Side-chain preferences of a nanobody against (3R)-3-hydroxyacyl-CoA dehydrogenase

Target sequence: MAAHLRLRGTLALVTGGGSGIGRAICARFAREGAQVAIADCDEAGAAQTLRGLQAGDHQALRVDVGCAKSVADLVAQIQARFSRPANVCVNCAGITMDEFLLKQTEEAFDAVLRVNLKGTFLVTQAVAKALVASGASGGSIINLGSIVGKVGNLGQVNYSASKAGVEALSKTAAKELARYGIRCNTVLPGFVRSPMTDKVPQKVLDKFAAMVPLGRLGEPEDVAEVCAFLASDDSRYITGASLEVTGGLFI

Starting nanobody, numbered sequentially like the target: QVQLVESGGGLVQAGGSLRLSCAASRRTSDFDAMAWFRQAPGKEREFVAKIYLSGGFKTYGDSVKGRFTISRDNAEYLVYLQMDSLKPEDTAVYYCAARGGLEFGLPLLPYSYWGQGTQVTVSS

Computed backbone of the complex, before any changes:
Amino acid sequence: MAAHLRLRGTLALVTGGGSGIGRAICARFAREGAQVAIADCDEAGAAQTLRGLQAGDHQALRVDVGCAKSVADLVAQIQARFSRPANVCVNCAGITMDEFLLKQTEEAFDAVLRVNLKGTFLVTQAVAKALVASGASGGSIINLGSIVGKVGNLGQVNYSASKAGVEALSKTAAKELARYGIRCNTVLPGFVRSPMTDKVPQKVLDKFAAMVPLGRLGEPEDVAEVCAFLASDDSRYITGASLEVTGGLFI
Amino acid sequence: QVQLVESGGGLVQAGGSLRLSCAASRRTSDFDAMAWFRQAPGKEREFVAKIYLSGGFKTYGDSVKGRFTISRDNAEYLVYLQMDSLKPEDTAVYYCAARGGLEFGLPLLPYSYWGQGTQVTVSS
């Protein structure tokens, strides 16, 4: 049995798996032997991720993480499809609605918190309930925070508040779920490339890369590698932690 | 190179409707946000409507809230501005704009890409 299949026997739910970091996590998990439930509000994006995975038993599913009924339906669909609950969960769904404080609207504030914070709570709760009800021992919940949740960022009063909240809820979840052998950790990315990065002028990108001690923007794969570690038994003594995957940004 | 081209402008009577289109040379989902602005002669450019491409959330300027609707097409190359209950004071050149982003987020970026504008004239 090859050691590079650290996630053999894992059923992983990845929200936000239809693009960006979530897609990279899905690909990494499949490469390490996991079955992956790819969940996104963008069905086409989730299907694209599915087509890109190594052969295996995977599924693309639609979810609005900010809607409790949608999350309940997601968990039920996973149970029906795989005949067991996901024992690894990555909460990667998230949005931004950036605007300076003096112009930011209540509606954009609520929208970001609904997806990033409430959505992380709803999925974490639903997955944990399913695991506990099944009598399974063990599990790993990995929540995507952000370094801006610790330090703030201009134009992101809603996003930074939501990501700070994700880190805090993860610590409480870690304490409460430890008795069931379920770990809960947060990954805090810094500046990470995305399809939107191609729409930022190179001069601006160079300026932000210069702020990073490792001298470059992060890649989605940089984050996915850490998520695979936290999903595996290699991290069996890690719970309630916040892991900065930032290249040293803001130290 | 990103290009934005507006269309659908023209002359319309007060109370009427128009739909503006903004065609992007790249997928609209590759931007953080796309927006409509307008500028009447002798006035400063005014925010009209914005759609955040992640999540599809929409915001509107106070003067058009309830009358205008921003949306995008399923193929993700067009952004629309549906303008209903038009008034003479809506007369302006309407501009489409777009900005990029990062997964983490940068300081709020200005709109880097602008169309050439389309004229809307509302007669009484």

All structures and binding effects described here are computed, and none has been measured.

1. The first variant combines T28I in CDR1 with F104T in CDR3 and is predicted to bind better than the starting design. Position 28 has no stable contact with the target as either residue. F104 only grazes the region around target Y159 and G190, whereas the smaller threonine hydrogen-bonds to the G190 backbone. That bond is a plausible source of the gain, although neither mutation is tried alone. The variant becomes the template, the best design so far, on which further mutations are made.

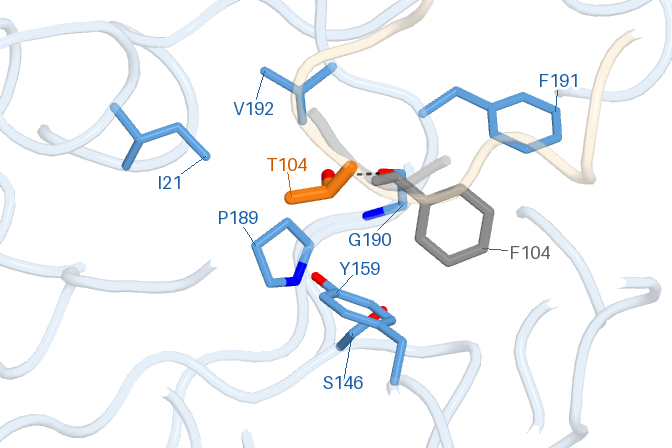
F104T near target Y159, G190 and F191, with the old side chain gray, the new one orange and target residues blue. Dashes in these pictures mark polar contacts in a single prediction; the description keeps to bonds found in a majority of the models.

2. L108F and Y113W, both in CDR3, give a predicted loss. L108 lies against target D98, E99, F100 and G155 and shares a backbone hydrogen bond with L154; phenylalanine gives up that bond and the E99 contact. Tryptophan still rests on target K199 but lacks the hydroxyl that bonds to its backbone. Binder G101 also loses its bonds to target M196 and T197, suggesting that the larger rings unsettle the loop. The template stays.

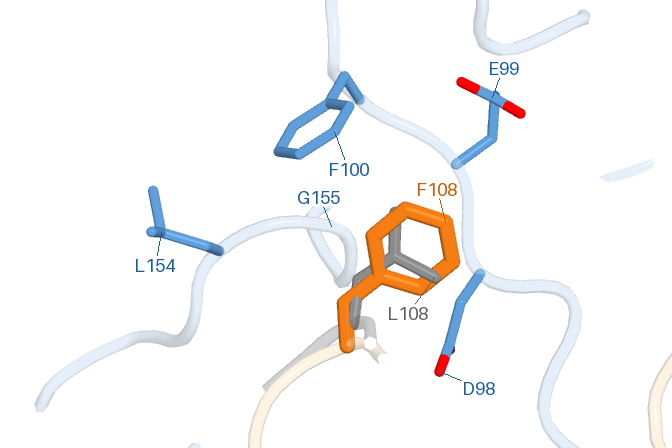
L108F beside target D98, E99, F100, L154 and G155.

3. With K50L in CDR2 and G105S in CDR3, the nanobody is predicted to bind far worse, and no reliable pose emerges. Leucine cannot replace the salt bridge from K50 to target E99. G105 bonds to target N153 through its backbone, perhaps in a conformation that serine adopts less readily. Either mutation could be responsible, and both are dropped.

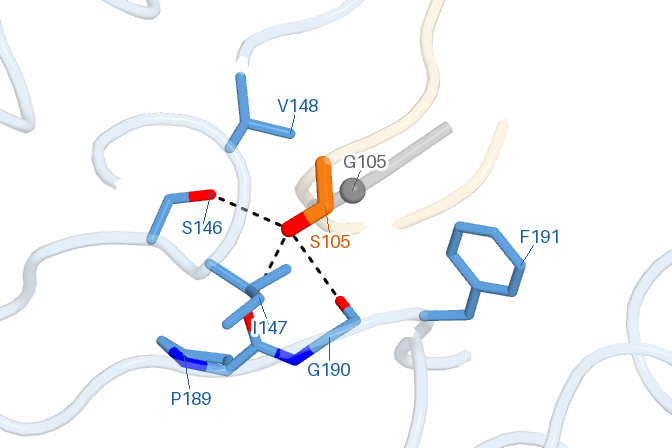
G105S near target S146, V148, G190 and F191.

4. F57V in CDR2 and E103L in CDR3 are together predicted to strengthen binding. Valine covers the same target residues as phenylalanine: M97, E107 and A108. Leucine surrenders the glutamate's hydrogen bonds to target I21, V192 and S194 and sits loosely near F191 and L217. Avoiding a partly buried charge may help, but the contacts do not clearly explain the gain. Both mutations enter the template.

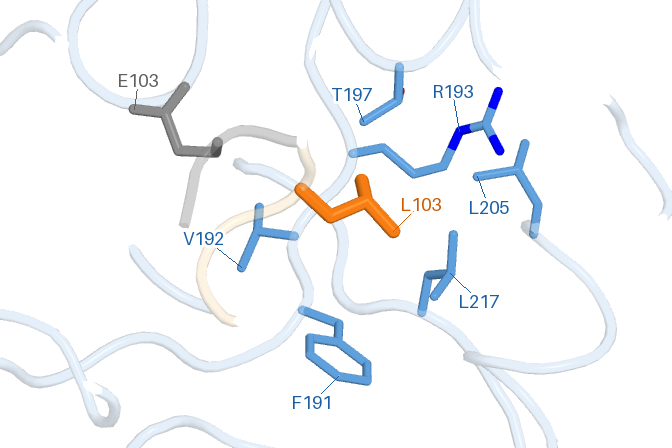
E103L near target F191, V192, R193 and L217, with the old binder laid onto the new pose.

5. V57F, which restores the original residue, is predicted to weaken binding. Both side chains touch target M97, E107 and A108, so the contacts offer no explanation, though the compact valine may fit this partly helical surface more easily. The reversal supports a contribution from valine to the previous gain, and V57 remains.

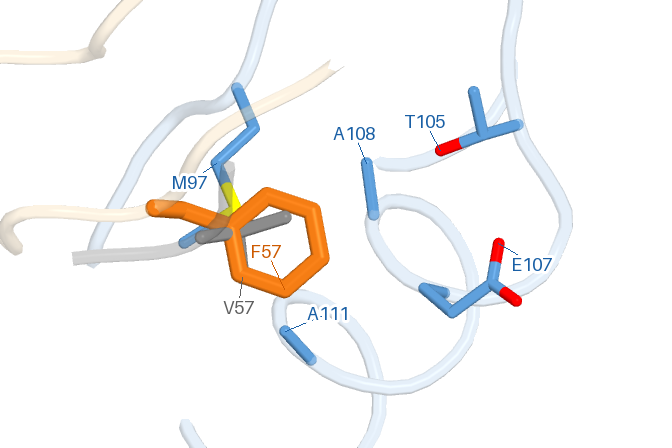
V57F against target M97, E107 and A108.

6. A predicted loss follows from D32Y in CDR1. The aspartate hardly reaches target T96 and M196, while tyrosine lies against T96 and D98 and hydrogen-bonds along the T96–D98 backbone. However, the pose shifts: binder V57 leaves target A108, and binder R99 and Y113 lose their bonds to target D98 and K199. The ring seems to win its contacts at the expense of the overall fit, and it is not kept.

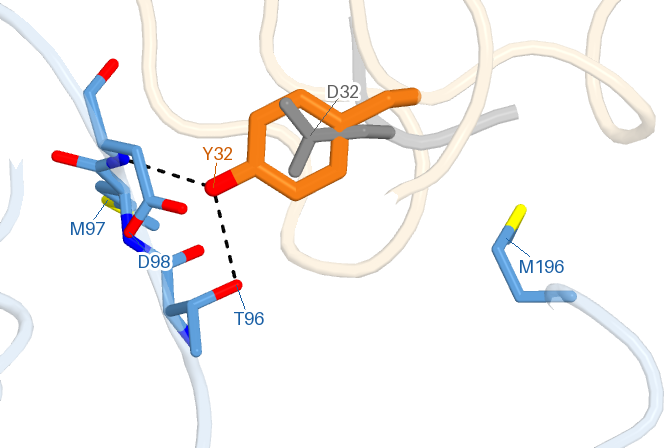
D32Y beside target T96, M97, D98 and M196.

7. The CDR2 pair K50W and Y52Q is predicted to bind far worse and yields no dependable pose. Tryptophan removes the salt bridge to target E99, and glutamine replaces a tyrosine that rests on target M97 and bonds to the D98 backbone. Both variants lacking K50 thus lose their pose, which implicates the lysine, although each carries a second mutation. The template is unchanged.

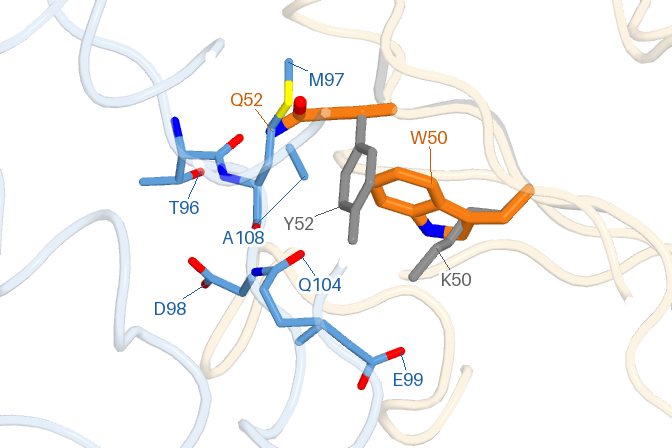
K50W and Y52Q near target M97, D98 and E99, with the variant laid onto the earlier design's pose.

8. G100N and G101S in CDR3 leave predicted binding about the same. Asparagine settles against target M196, which G100 only brushes, while position 101 loses its backbone hydrogen bond to that methionine. The effects may offset each other, and the template keeps both glycines.

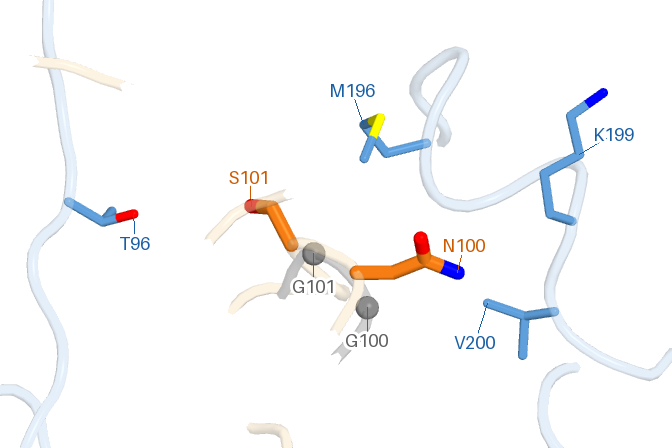
G100N and G101S near target T96, M196, K199 and V200.

9. G101I with T104Y, also in CDR3, produces a predicted gain. The backbone at position 101 exchanges target M196 for S194 as its hydrogen-bond partner. Where T104 touches only target G190, tyrosine spreads across G20, I21 and V192 to S194 and pairs its backbone with V192. Binder L102 also gains a backbone bond to target T197. The broad ring appears well suited to this surface, but its share cannot be separated from the isoleucine's. Both are carried forward.

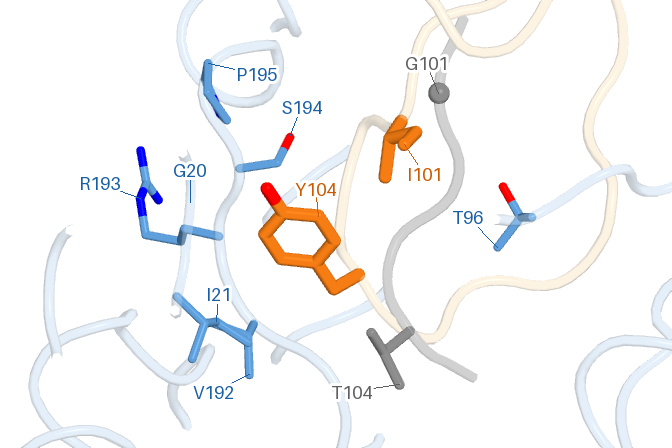
G101I and T104Y near target G20, I21, V192, R193 and S194.

10. D32E alone is predicted to improve binding. Both acids lie close to the like charge of target D98, but glutamate also rests against T96 and hydrogen-bonds to the D98 backbone. Its extra methylene probably provides the reach that aspartate lacks, without the bulk of tyrosine. E32 joins the template.

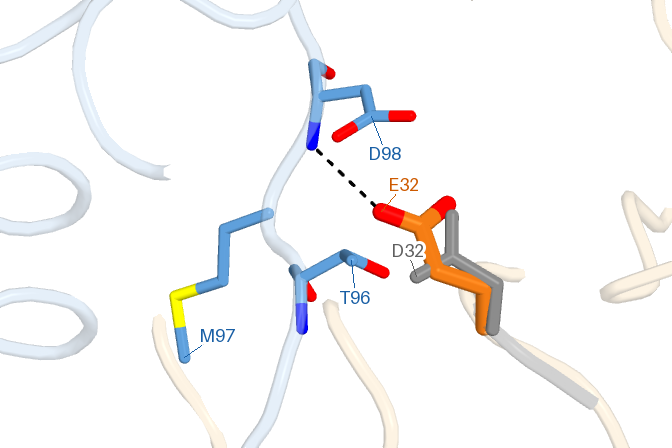
D32E beside target T96, M97 and D98.

11. Shortening a CDR3 side chain with L108A is predicted to strengthen binding. The leucine's packing on target D98, E99, F100 and G155 disappears, as does its bond to L154, and the alanine backbone bonds to D98 instead. Elsewhere, binder E32 gains a hydrogen bond to target T96, and binder L103 settles onto target F191 and V192. A small residue may let the loop seat better, consistent with the loss in the variant carrying F108. This variant is the new template.

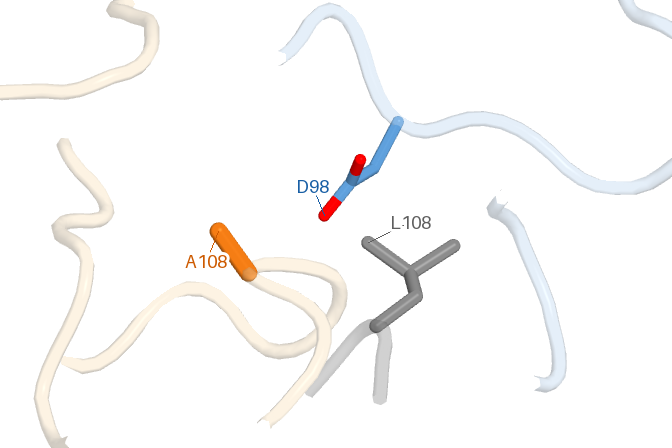
L108A beside target D98, with the old binder laid onto the new pose.

12. Combining E32S with Y104M brings a large predicted loss. Serine, apparently too short, keeps none of the glutamate's contacts with target T96 and D98. Methionine preserves the backbone pairing with target V192 and still touches I21 and S194, but no longer covers G20, R193 or P195. A salt bridge from binder R27 to target D42 also goes. The loss cannot be apportioned between the mutations, and neither is adopted.

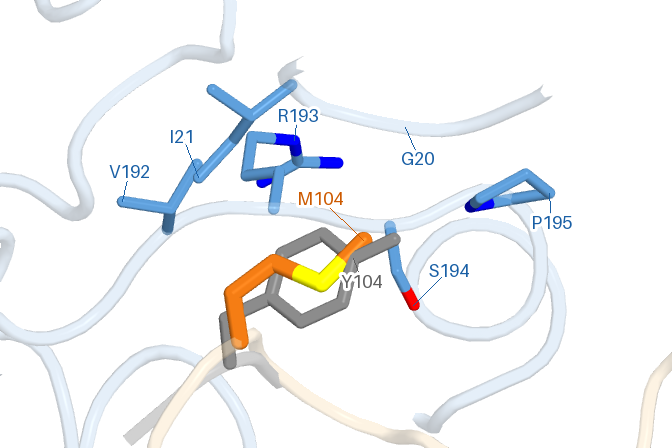
Y104M near target G20, I21, V192, R193, S194 and P195.

13. The CDR3 variant L109H is predicted to bind worse. In this template L109 packs against target D98, F100 and G155, much of the patch once covered by L108. Histidine makes no lasting contact, and binder E32 loses its hold on target T96. The patch seems to prefer a nonpolar side chain, and L109 stays.

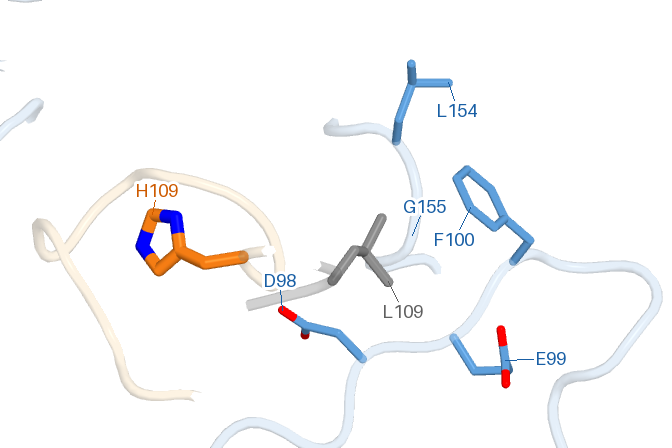
L109H near target D98, F100 and G155.

14. E32Y is predicted to weaken binding severely, leaving no trustworthy pose. It removes the glutamate's hydrogen bonds to target T96 and the D98 backbone. Tyrosine here also gave a predicted loss in variant 6, so the ring probably crowds this site in both templates. The mutation is discarded.

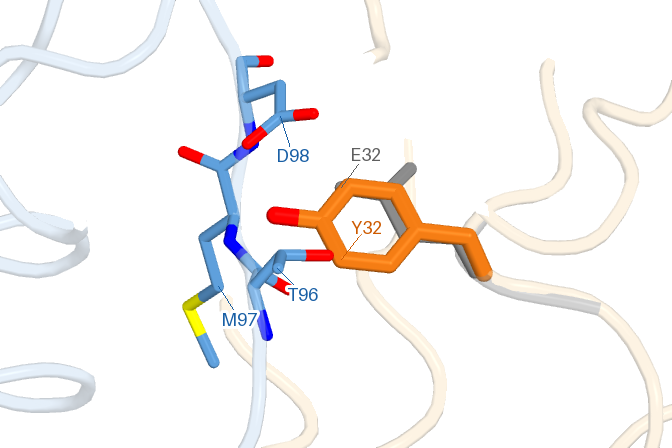
E32Y near target T96, M97 and D98, with the variant laid onto the earlier design's pose.

The best design overall is variant 11, which carries T28I, D32E, F57V, G101I, E103L, F104Y and L108A. It has a confidently modelled interface and is predicted to bind far better than the starting nanobody.

Final sequence: QVQLVESGGGLVQAGGSLRLSCAASRRISDFEAMAWFRQAPGKEREFVAKIYLSGGVKTYGDSVKGRFTISRDNAEYLVYLQMDSLKPEDTAVYYCAARGILLYGLPALPYSYWGQGTQVTVSS

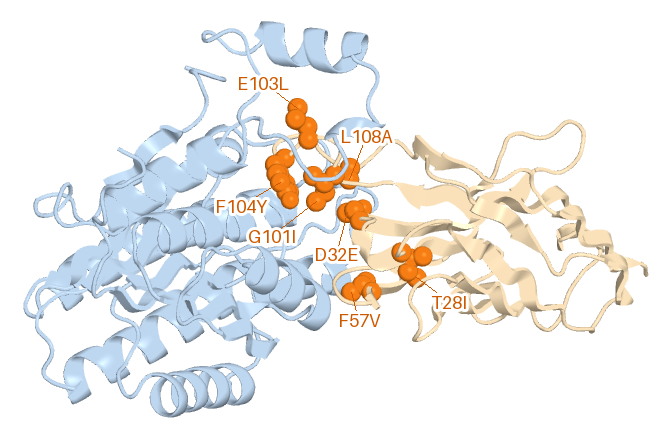
The final complex, with the target pale blue, the binder pale orange and side chains that differ from the start shown as orange spheres.

The predictions favor a binder that holds two regions of this target. Along the target's T96–F100 loop, they favor glutamate at binder position 32 for hydrogen bonding, a compact valine at 57 against M97, and a small residue at 108 beside a leucine at 109 that covers F100. Binder K50, paired with target E99, and binder Y52, resting on target M97, appear worth preserving, although neither is changed alone.

Around the target's F191–T197 loop, the favored CDR3 offers nonpolar and aromatic side chains with backbone hydrogen bonds: isoleucine at 101, leucines at 103 and 106 against target F191 and F208, and tyrosine at 104 across target I21 and V192 to P195. The support for 101, 103 and 104 comes from paired mutations, and that for 106 from contacts only.

The predictions argue against tyrosine at binder position 32, phenylalanine at 57 and histidine at 109 and, less directly, against serine at 32, bulk at 108 or removal of K50 or G105. Against this target, a side chain that lets its neighbors seat well can be preferable to a larger one that makes more contacts of its own.